# Side-chain changes in a minibinder against THEM4

The target was acyl-coenzyme A thioesterase THEM4.

Target sequence: MDLSLPNPSWSKDMRLLFDQFMKKSEDGSWKHLPSYKNKFSRRIEDIKVFFPDAKLIKEKISQAQLFPRNFEEGLGFEYAMFHNHAEDRTVCIFQGGPYLQGAPGFLHGGAIATMIDSTLGMTALIAGGIVMTANLNINFKRPIPLCSVVVINSQVDKVEGRKLFLSCNIRSVDEQTLYSEATSLFVKLDPEKSLT

Starting binder sequence: DELEKLIEFMKRLAPVIIEEAKKDDPDIEVKSITLSPGKKKRTGSPFVLLTITFKDGDVYDVATFNDEDGNLLVWFFGD

Structure prediction before any mutation:
């Protein structure tokens, strides 16, 4: 089951925004990111068997196994991500459910930080391979109403060796409200390289 | 040059993807194969997107590009 596709818990705004990005994806510039690994990626786990000079970029664990995807439908994190490879940009449309409440009526800052890190992390992974978050700086400018829909826009700002510098913001659907801004440093990992 | 090498790589990768898919479903049939070359706006570096569509509705998207260290990277969409 693809948890990044519409379900009954998605508000009208969430569904309309999803449909807008699916339309933007028709020319191939934007790609919807599914929440599952396809069956091919399981069989090509070691691409060097077929192409010795190639390196495979992959998530270690399927998104479906990550905690933001494992809330009861509508109660936690409802989101879909779209990626533009030419722009090194990832957009996450996000609807935060009632289990993510912090202050009454508003999303918990930790839930906001989780989605910021997830969106930045996906952007960094696609741009640079396996990475670890070395630094995450978040400015919470305005509280996000519970059950509202927001757009998280993340991009690569620069790459310096193993260091990837990224930024993102969180805005309302109409882009008139700036809820949060963040910057982050990711560091490329090469965990299976020889110790010699 | 660099873009041409990425295109050639994707042309060699596409049949491998199809053969590995057939190991899970021997009756699977390809509907279309599309290569979409592009350039990253930040760096001007080339990349190639490969889309394989199967008749049963399955879609496999792959990106290939060189990182800044010159490594040939392959990313399967959704991974």
């Amino acid at each position: 089951m693809d948890l990044s596709l519409p379900n009954p818990s998605w508000s009208k705004d969430m569904r309309l925004l999803f449909d807008q990005f699916m339309k933007k994806s028709e020319d191939g510039s934007w790609k919807h990111l599914p929440s599952y690994k396809n069956k091919f990626s399981r069989r090509i786990e070691d691409i060097k068997v077929f192409f010795p000079d190639a390196k495979l970029i992959k998530e270690k664990i399927s998104q479906a196994q990550l905690f933001p995807r494992n809330f009861e439908e509508g109660l936690g994190f409802e989101y879909a991500m779209f990626h533009n490879h030419a722009e090194d940009r990832t957009v996450c449309i996000f609807q935060g459910g009632p289990y993510l409440q912090g202050a009454p009526g508003f999303l918990h800052g930790g839930a906001i930080a989780t989605m910021i890190d997830s969106t930045l992390g996906m952007t960094a992974l696609i741009a640079g391979g396996i990475v670890m978050t070395a630094n995450l700086n978040i400015n919470f400018k305005r509280p996000i109403p519970l059950c509202s829909v927001v757009v998280i826009n993340s991009q690569v700002d620069k790459v310096e060796g193993r260091k990837l510098f990224l930024s993102c913001n969180i805005r309302s659907v109409d882009e008139q409200t700036l809820y949060s801004e963040a910057t982050s440093l990711f560091v490329k990992l090469d965990p299976e390289k020889s110790l010699t | 040059d660099e873009l041409e090498k990425l295109i050639e790589f994707m042309k060699r990768l596409a049949p491998v993807i199809i053969e590995e898919a057939k190991k899970d479903d021997p009756d699977i049939e390809v509907k279309s194969i599309t290569l979409s070359p592009g350039k990253k706006k930040r760096t001007g570096s080339p990349f190639v997107l490969l889309t394989i569509t199967f008749k049963d509705g399955d879609v496999y998207d792959v990106a290939t590009f060189n990182d800044e260290d010159g490594n040939l990277l392959v990313w399967f969409f959704g991974d």

All structures and outcomes described here were computed, and none was measured in an experiment.

## 1. L73I

In the starting design, the first parent, Leu73 of the binder's fourth strand lay against target Lys55 and Ile57. With isoleucine there, the candidate scored below the parent and was dropped. No reliable binding pose emerged, so the cause was uncertain, though branching nearer the backbone may have fitted poorly.

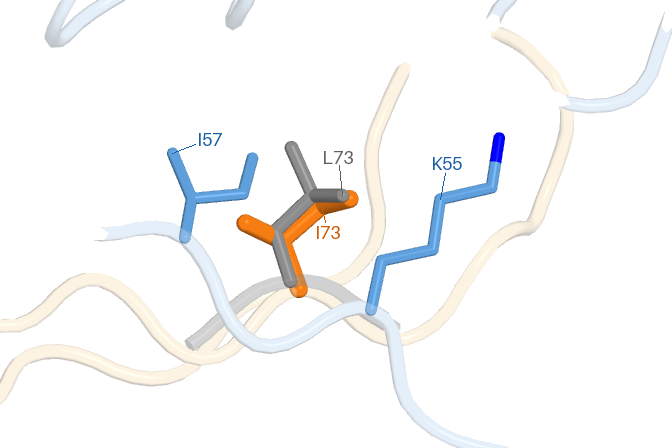
L73I beside target Lys55 and Ile57, with the old side chain gray, the new one orange and target residues blue. Here and below, any dashes link polar atoms that lie close in one sampled model; the text follows the consensus of the predictions, so the two can differ.

## 2. E20F + F47L

Binder Glu20, in the first helix, touched target Phe40, Ile44 and Phe50 and made a backbone hydrogen bond with Arg43. Binder Phe47, in the second strand, rested on target His85 and Ala86. The modelled interface deteriorated sharply, and the parent was kept. Without a dependable pose, neither change could be singled out.

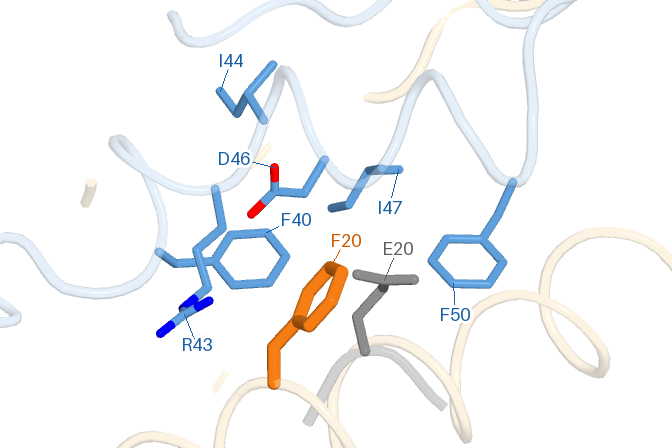
E20F among target Phe40, Arg43, Ile44, Asp46, Ile47 and Phe50.

## 3. Y60H

Tyr60, in the binder's third strand, contacted target Asn38 and Phe40. Histidine left the modelled interaction about as strong, and was not adopted. The smaller ring lost Asn38 but still reached Phe40, perhaps the more useful contact.

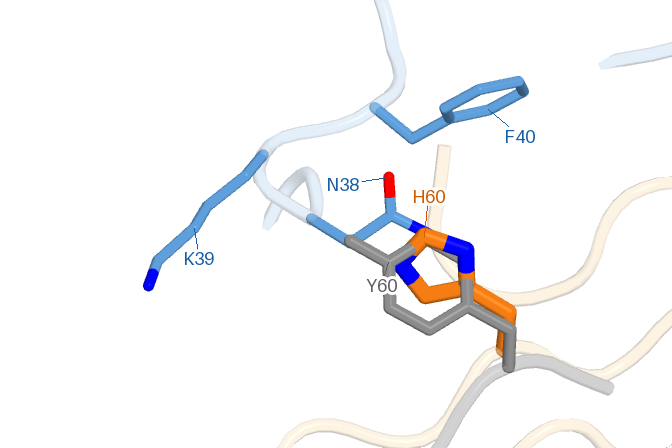
Y60H near target Asn38, Lys39 and Phe40.

## 4. F65L + N71Q

Phe65 of the binder's third strand touched target Ile57 and His85, while Asn71 of its fourth touched target Lys55. The candidate scored level with the parent, which stayed. Gln71 preserved its contact, but Leu65 found no steady partner. A new hydrogen bond from binder Lys40 to the target's His85 backbone may have compensated.

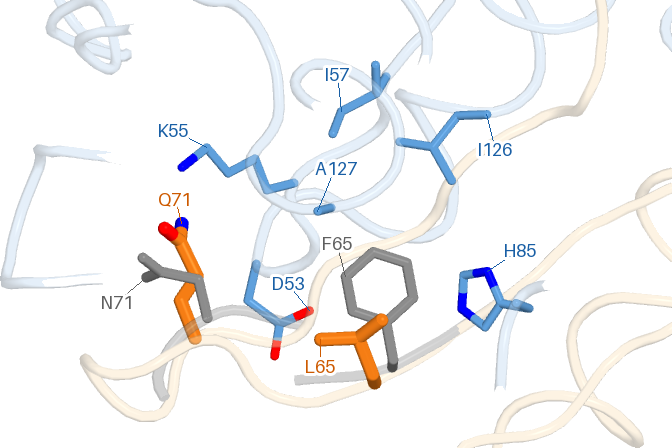
F65L + N71Q with target Lys55, Ile57, His85 and their neighbors.

## 5. K40N + D79R

Lys40, in the binder's first strand, met target His85 and formed a salt bridge with Asp88. The binder's terminal Asp79 touched target Lys58 and bonded to Glu59 through the backbone. Together the changes were predicted to weaken binding greatly, and were discarded. The pose was unreliable, but removing a salt bridge and placing arginine near target lysines were both plausible costs.

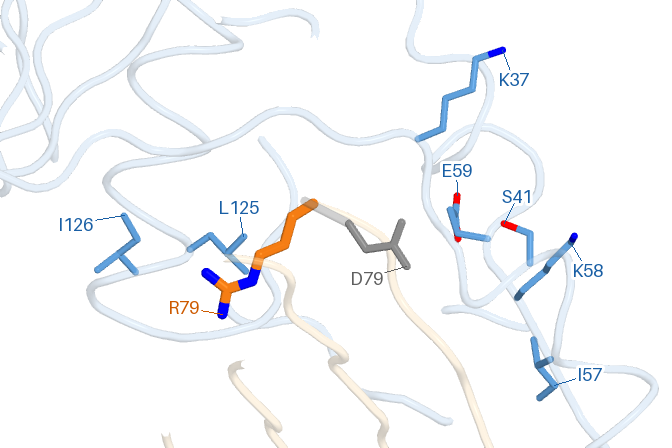
D79R near target Lys37, Ser41, Lys58 and Glu59.

## 6. F65H + L72K

Binder Phe65 still lay on target Ile57 and His85. Leu72, in the binder's fourth strand, touched target Ala54 and paired with the Lys55 backbone. The modelled interface improved, making this candidate the parent. His65 packed against target Ala127 and hydrogen-bonded to its backbone, which a phenyl ring could not do. Lys72 kept the leucine's contacts and added a salt bridge to target Asp53. Either change could have supplied the gain.

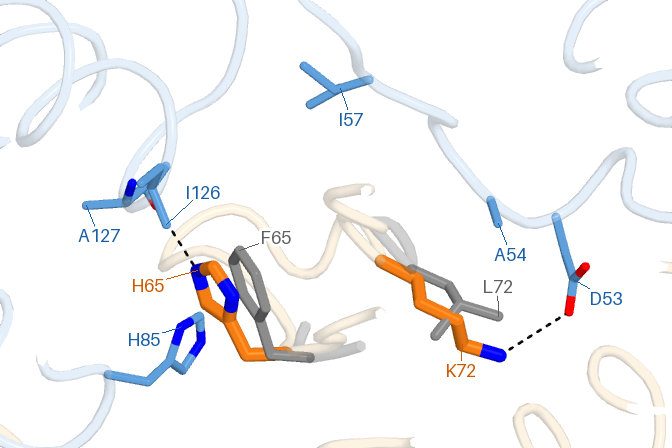
F65H + L72K with target Asp53, Ala54, Ile57, His85 and Ala127.

## 7. D25N

Asp25, in a binder loop, formed a salt bridge with target Lys39. Its neutral counterpart made no appreciable difference to predicted binding and was not retained. Asn25 had no lasting target contact, suggesting that the bridge contributed little.

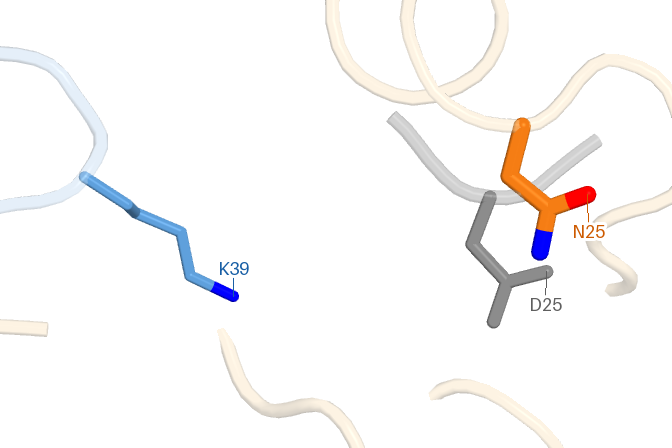
D25N beside target Lys39.

## 8. D56Y + K72R

The binder's loop residue Asp56 had no steady partner, whereas its Lys72 engaged target Asp53, Ala54 and Lys55. The modelled interaction was essentially unchanged, so the parent stood. Tyr56 also found no partner. Arg72 lost the Asp53 salt bridge but held the Ala54 contact and backbone pairing, so that bridge appeared dispensable.

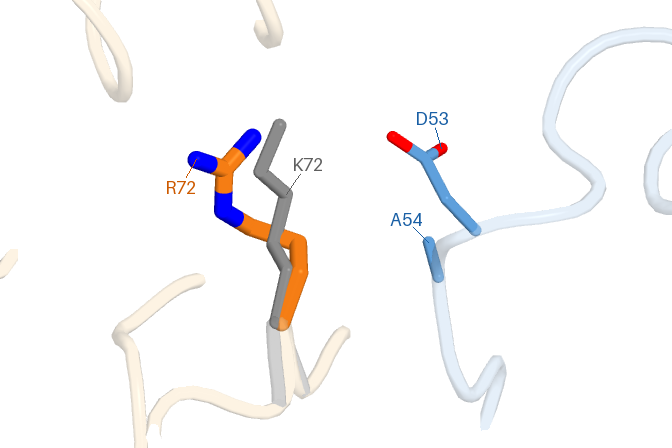
K72R beside target Asp53 and Ala54.

## 9. K41F + G78S

Both positions lay in binder loops. Lys41 bonded to the backbone of target Ala86 and formed a salt bridge with Glu87, and Gly78 grazed target Pro34 and Tyr36 through Asn38. The candidate scored far below the parent and was set aside. No trustworthy pose was available to distinguish the loss of a charge pair from possible crowding by serine.

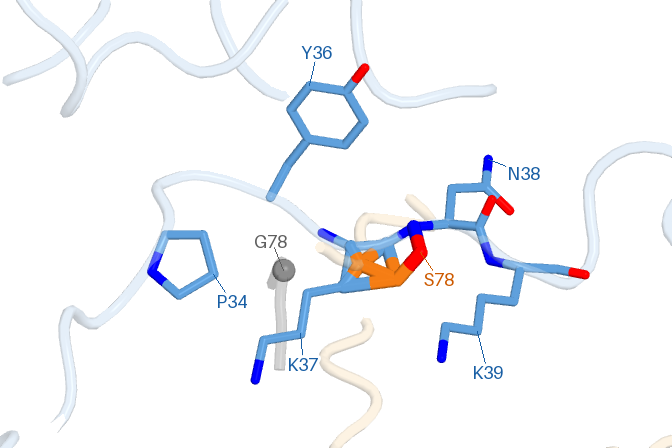
G78S near target Pro34, Tyr36, Lys37, Asn38 and Lys39.

## 10. F77P

Phe77, in the binder's tail, touched target Lys31 and Leu33 and made a backbone hydrogen bond with Asn38. Proline was predicted to improve binding and was carried forward. It only brushed target Leu33 and Pro34, while binder Trp75 traded target Lys58 and Met122 for Leu33 and His85. These contacts did not readily explain the gain, but proline may have restrained the tail in a useful shape.

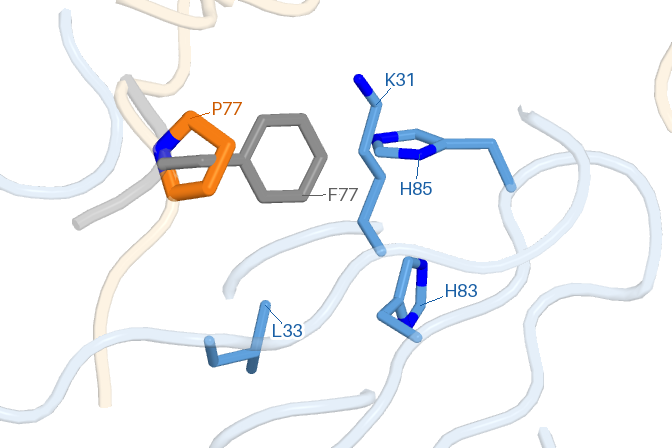
F77P with target Lys31, Leu33, His83 and His85.

## 11. E20K + E68D

Binder Glu20 now touched target Phe40 and formed a salt bridge with Arg43, and the binder's loop residue Glu68 rested on target Val159. The modelled interaction got weaker, and both changes were rejected. Asp68 hydrogen-bonded to the target's Gly161 backbone, but Lys20 had no steady contact. The pose shifted, and the binder's first helix lost packing against target Phe40, Phe51 and Ala54. Repulsion between Lys20 and Arg43 may have contributed.

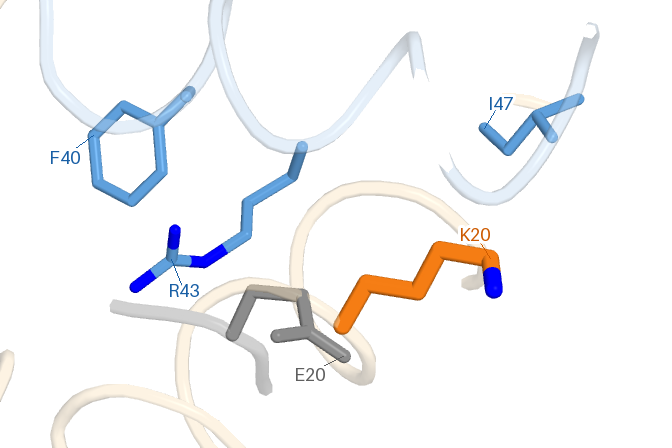
E20K near target Phe40, Arg43 and Ile47.

## 12. L49R + V74I

Leu49, in the binder's second strand, lay on target His85. Val74, in its fourth, paired with the backbone of target Lys55 and Ile57 and touched Leu56. This pair was predicted to impair binding severely, leaving the parent in place. Ile74 kept the valine's contacts and added target Ala54. Arg49 left His85 and bonded to the target's Gly28 backbone, close to positively charged Lys31. That repulsion made arginine the likelier cause, although it was not tested alone.

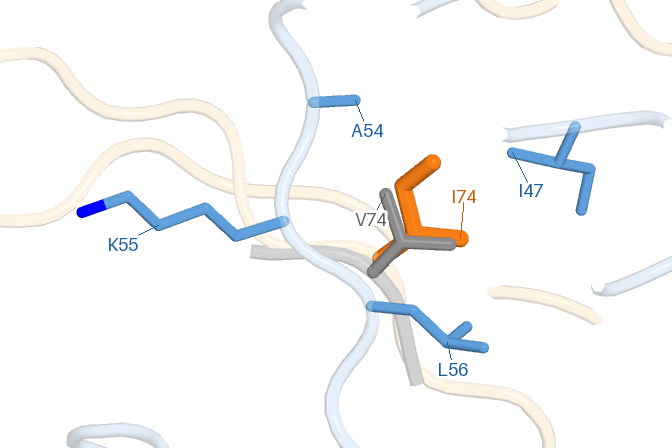
V74I among target Ile47, Ala54, Lys55 and Leu56.

## 13. K40E + L73A

Binder Lys40 bonded to the target's His85 backbone and Asp88 side chain, while binder Leu73 covered target Lys55, Ile57 and Gly128. The modelled interface deteriorated greatly, and the candidate was abandoned. No credible pose resulted. Glutamate could have repelled Asp88, and alanine could have left a gap in the packing.

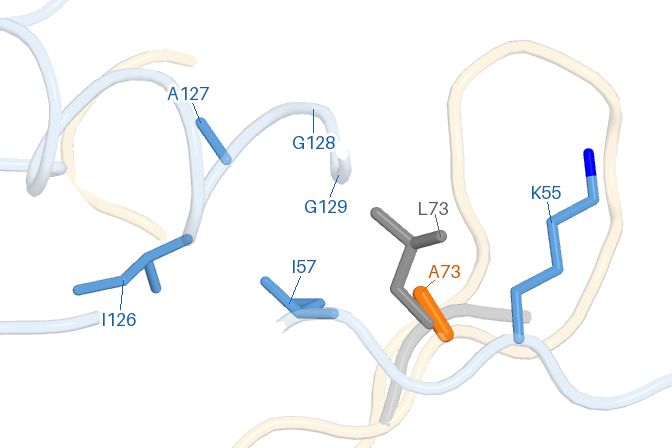
L73A, laid onto the parent's pose, with target Lys55, Ile57 and Ile126 through Gly129.

## 14. E20L

The parent's Glu20 still contacted target Phe40 and paired with Arg43. With leucine as the sole change, the modelled interaction got stronger, and the candidate became the parent. Leu20 packed against Arg43, Asp46 and Ile47 of the target helix, and neighboring binder Ala21 reached target Phe40. Nonpolar packing apparently outweighed the salt bridge, and removing a negative charge near Asp46 may also have helped.

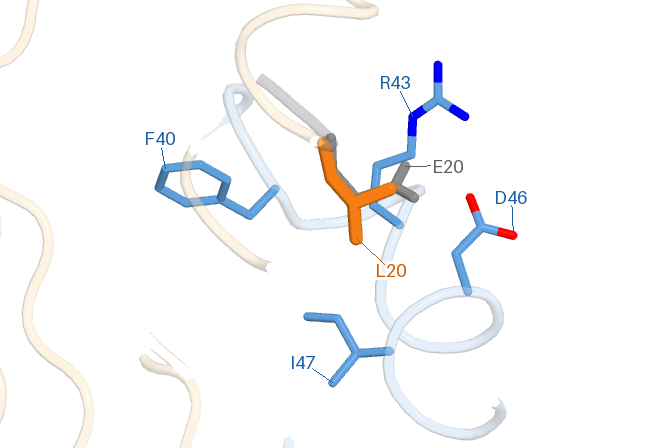
E20L among target Phe40, Arg43, Asp46 and Ile47.

## 15. L20I + A63V

Binder Leu20 sat against target Arg43, Asp46 and Ile47, and Ala63 of the binder's third strand touched target His85. The candidate scored below the parent and went no further. Both new residues kept those contacts, and Ile20 added target Phe40. However, binder Leu49, Tyr60 and Trp75 lost target His85, Lys37 and Lys58, respectively. Either branched side chain may have disturbed the surrounding fit.

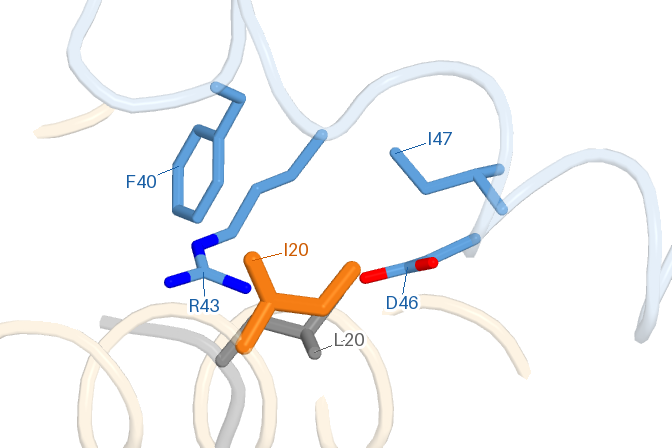
L20I among target Phe40, Arg43, Asp46 and Ile47.

## 16. W75F + D79L

Trp75, in the binder's fourth strand, contacted target Ile57, Lys58, Met122, Leu125 and Ile126, while terminal Asp79 touched only target Ser41. The changes were predicted to strengthen binding, and both were kept. Phe75 retained just Ile57 and Ile126, but Leu79 nestled among target Lys37, Phe40, Ser41, Ile44 and Lys58. Binder Phe76 also reached target Phe40. Added nonpolar packing at the tail was a plausible explanation, though neither change was isolated.

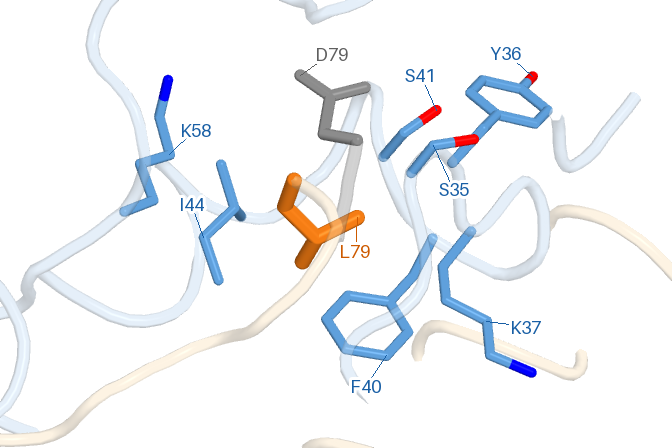
D79L among target Lys37, Phe40, Ser41, Ile44 and Lys58.

## The resulting design

Candidate 16 was the best overall. It carried E20L, F65H, L72K, W75F, F77P and D79L, scored far above the starting design and had a confidently predicted interface.

Final binder sequence: DELEKLIEFMKRLAPVIIELAKKDDPDIEVKSITLSPGKKKRTGSPFVLLTITFKDGDVYDVATHNDEDGNKLVFFPGL

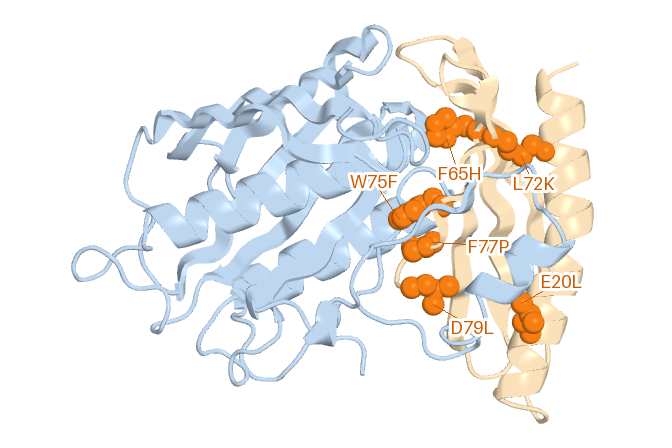
The whole final complex, with the target pale blue, the binder pale orange and side chains that differ from the start as orange spheres.

## What the predictions favored

The modelled interface centered on the binder's fourth strand, paired with the backbone of target Lys55 and Ile57. Beside it, binder Phe9, Leu13, Val16, Ile17 and Phe76 covered a nonpolar patch including target Phe40, Ile44, Phe50 and Phe51. Elsewhere, binder Phe47 and Leu49 rested on target His85, and binder Lys40 and Arg42 paired with target Asp88.

The clearest single-change preferences were leucine over glutamate at binder position 20, leucine over isoleucine at 73, and proline over phenylalanine at 77. With support only from paired changes, the predictions also favored histidine at 65, lysine at 72, phenylalanine at 75 and leucine at 79. Binder positions 25, 56, 60 and 71 tolerated the substitutions tried.

The predictions argued against replacing binder Lys40, and against positive charges at 20, 49 or 79, near the target's own basic residues. They also cautioned against phenylalanine at 20 or 41 and serine at 78. Each of these warnings came from paired changes and remained tentative.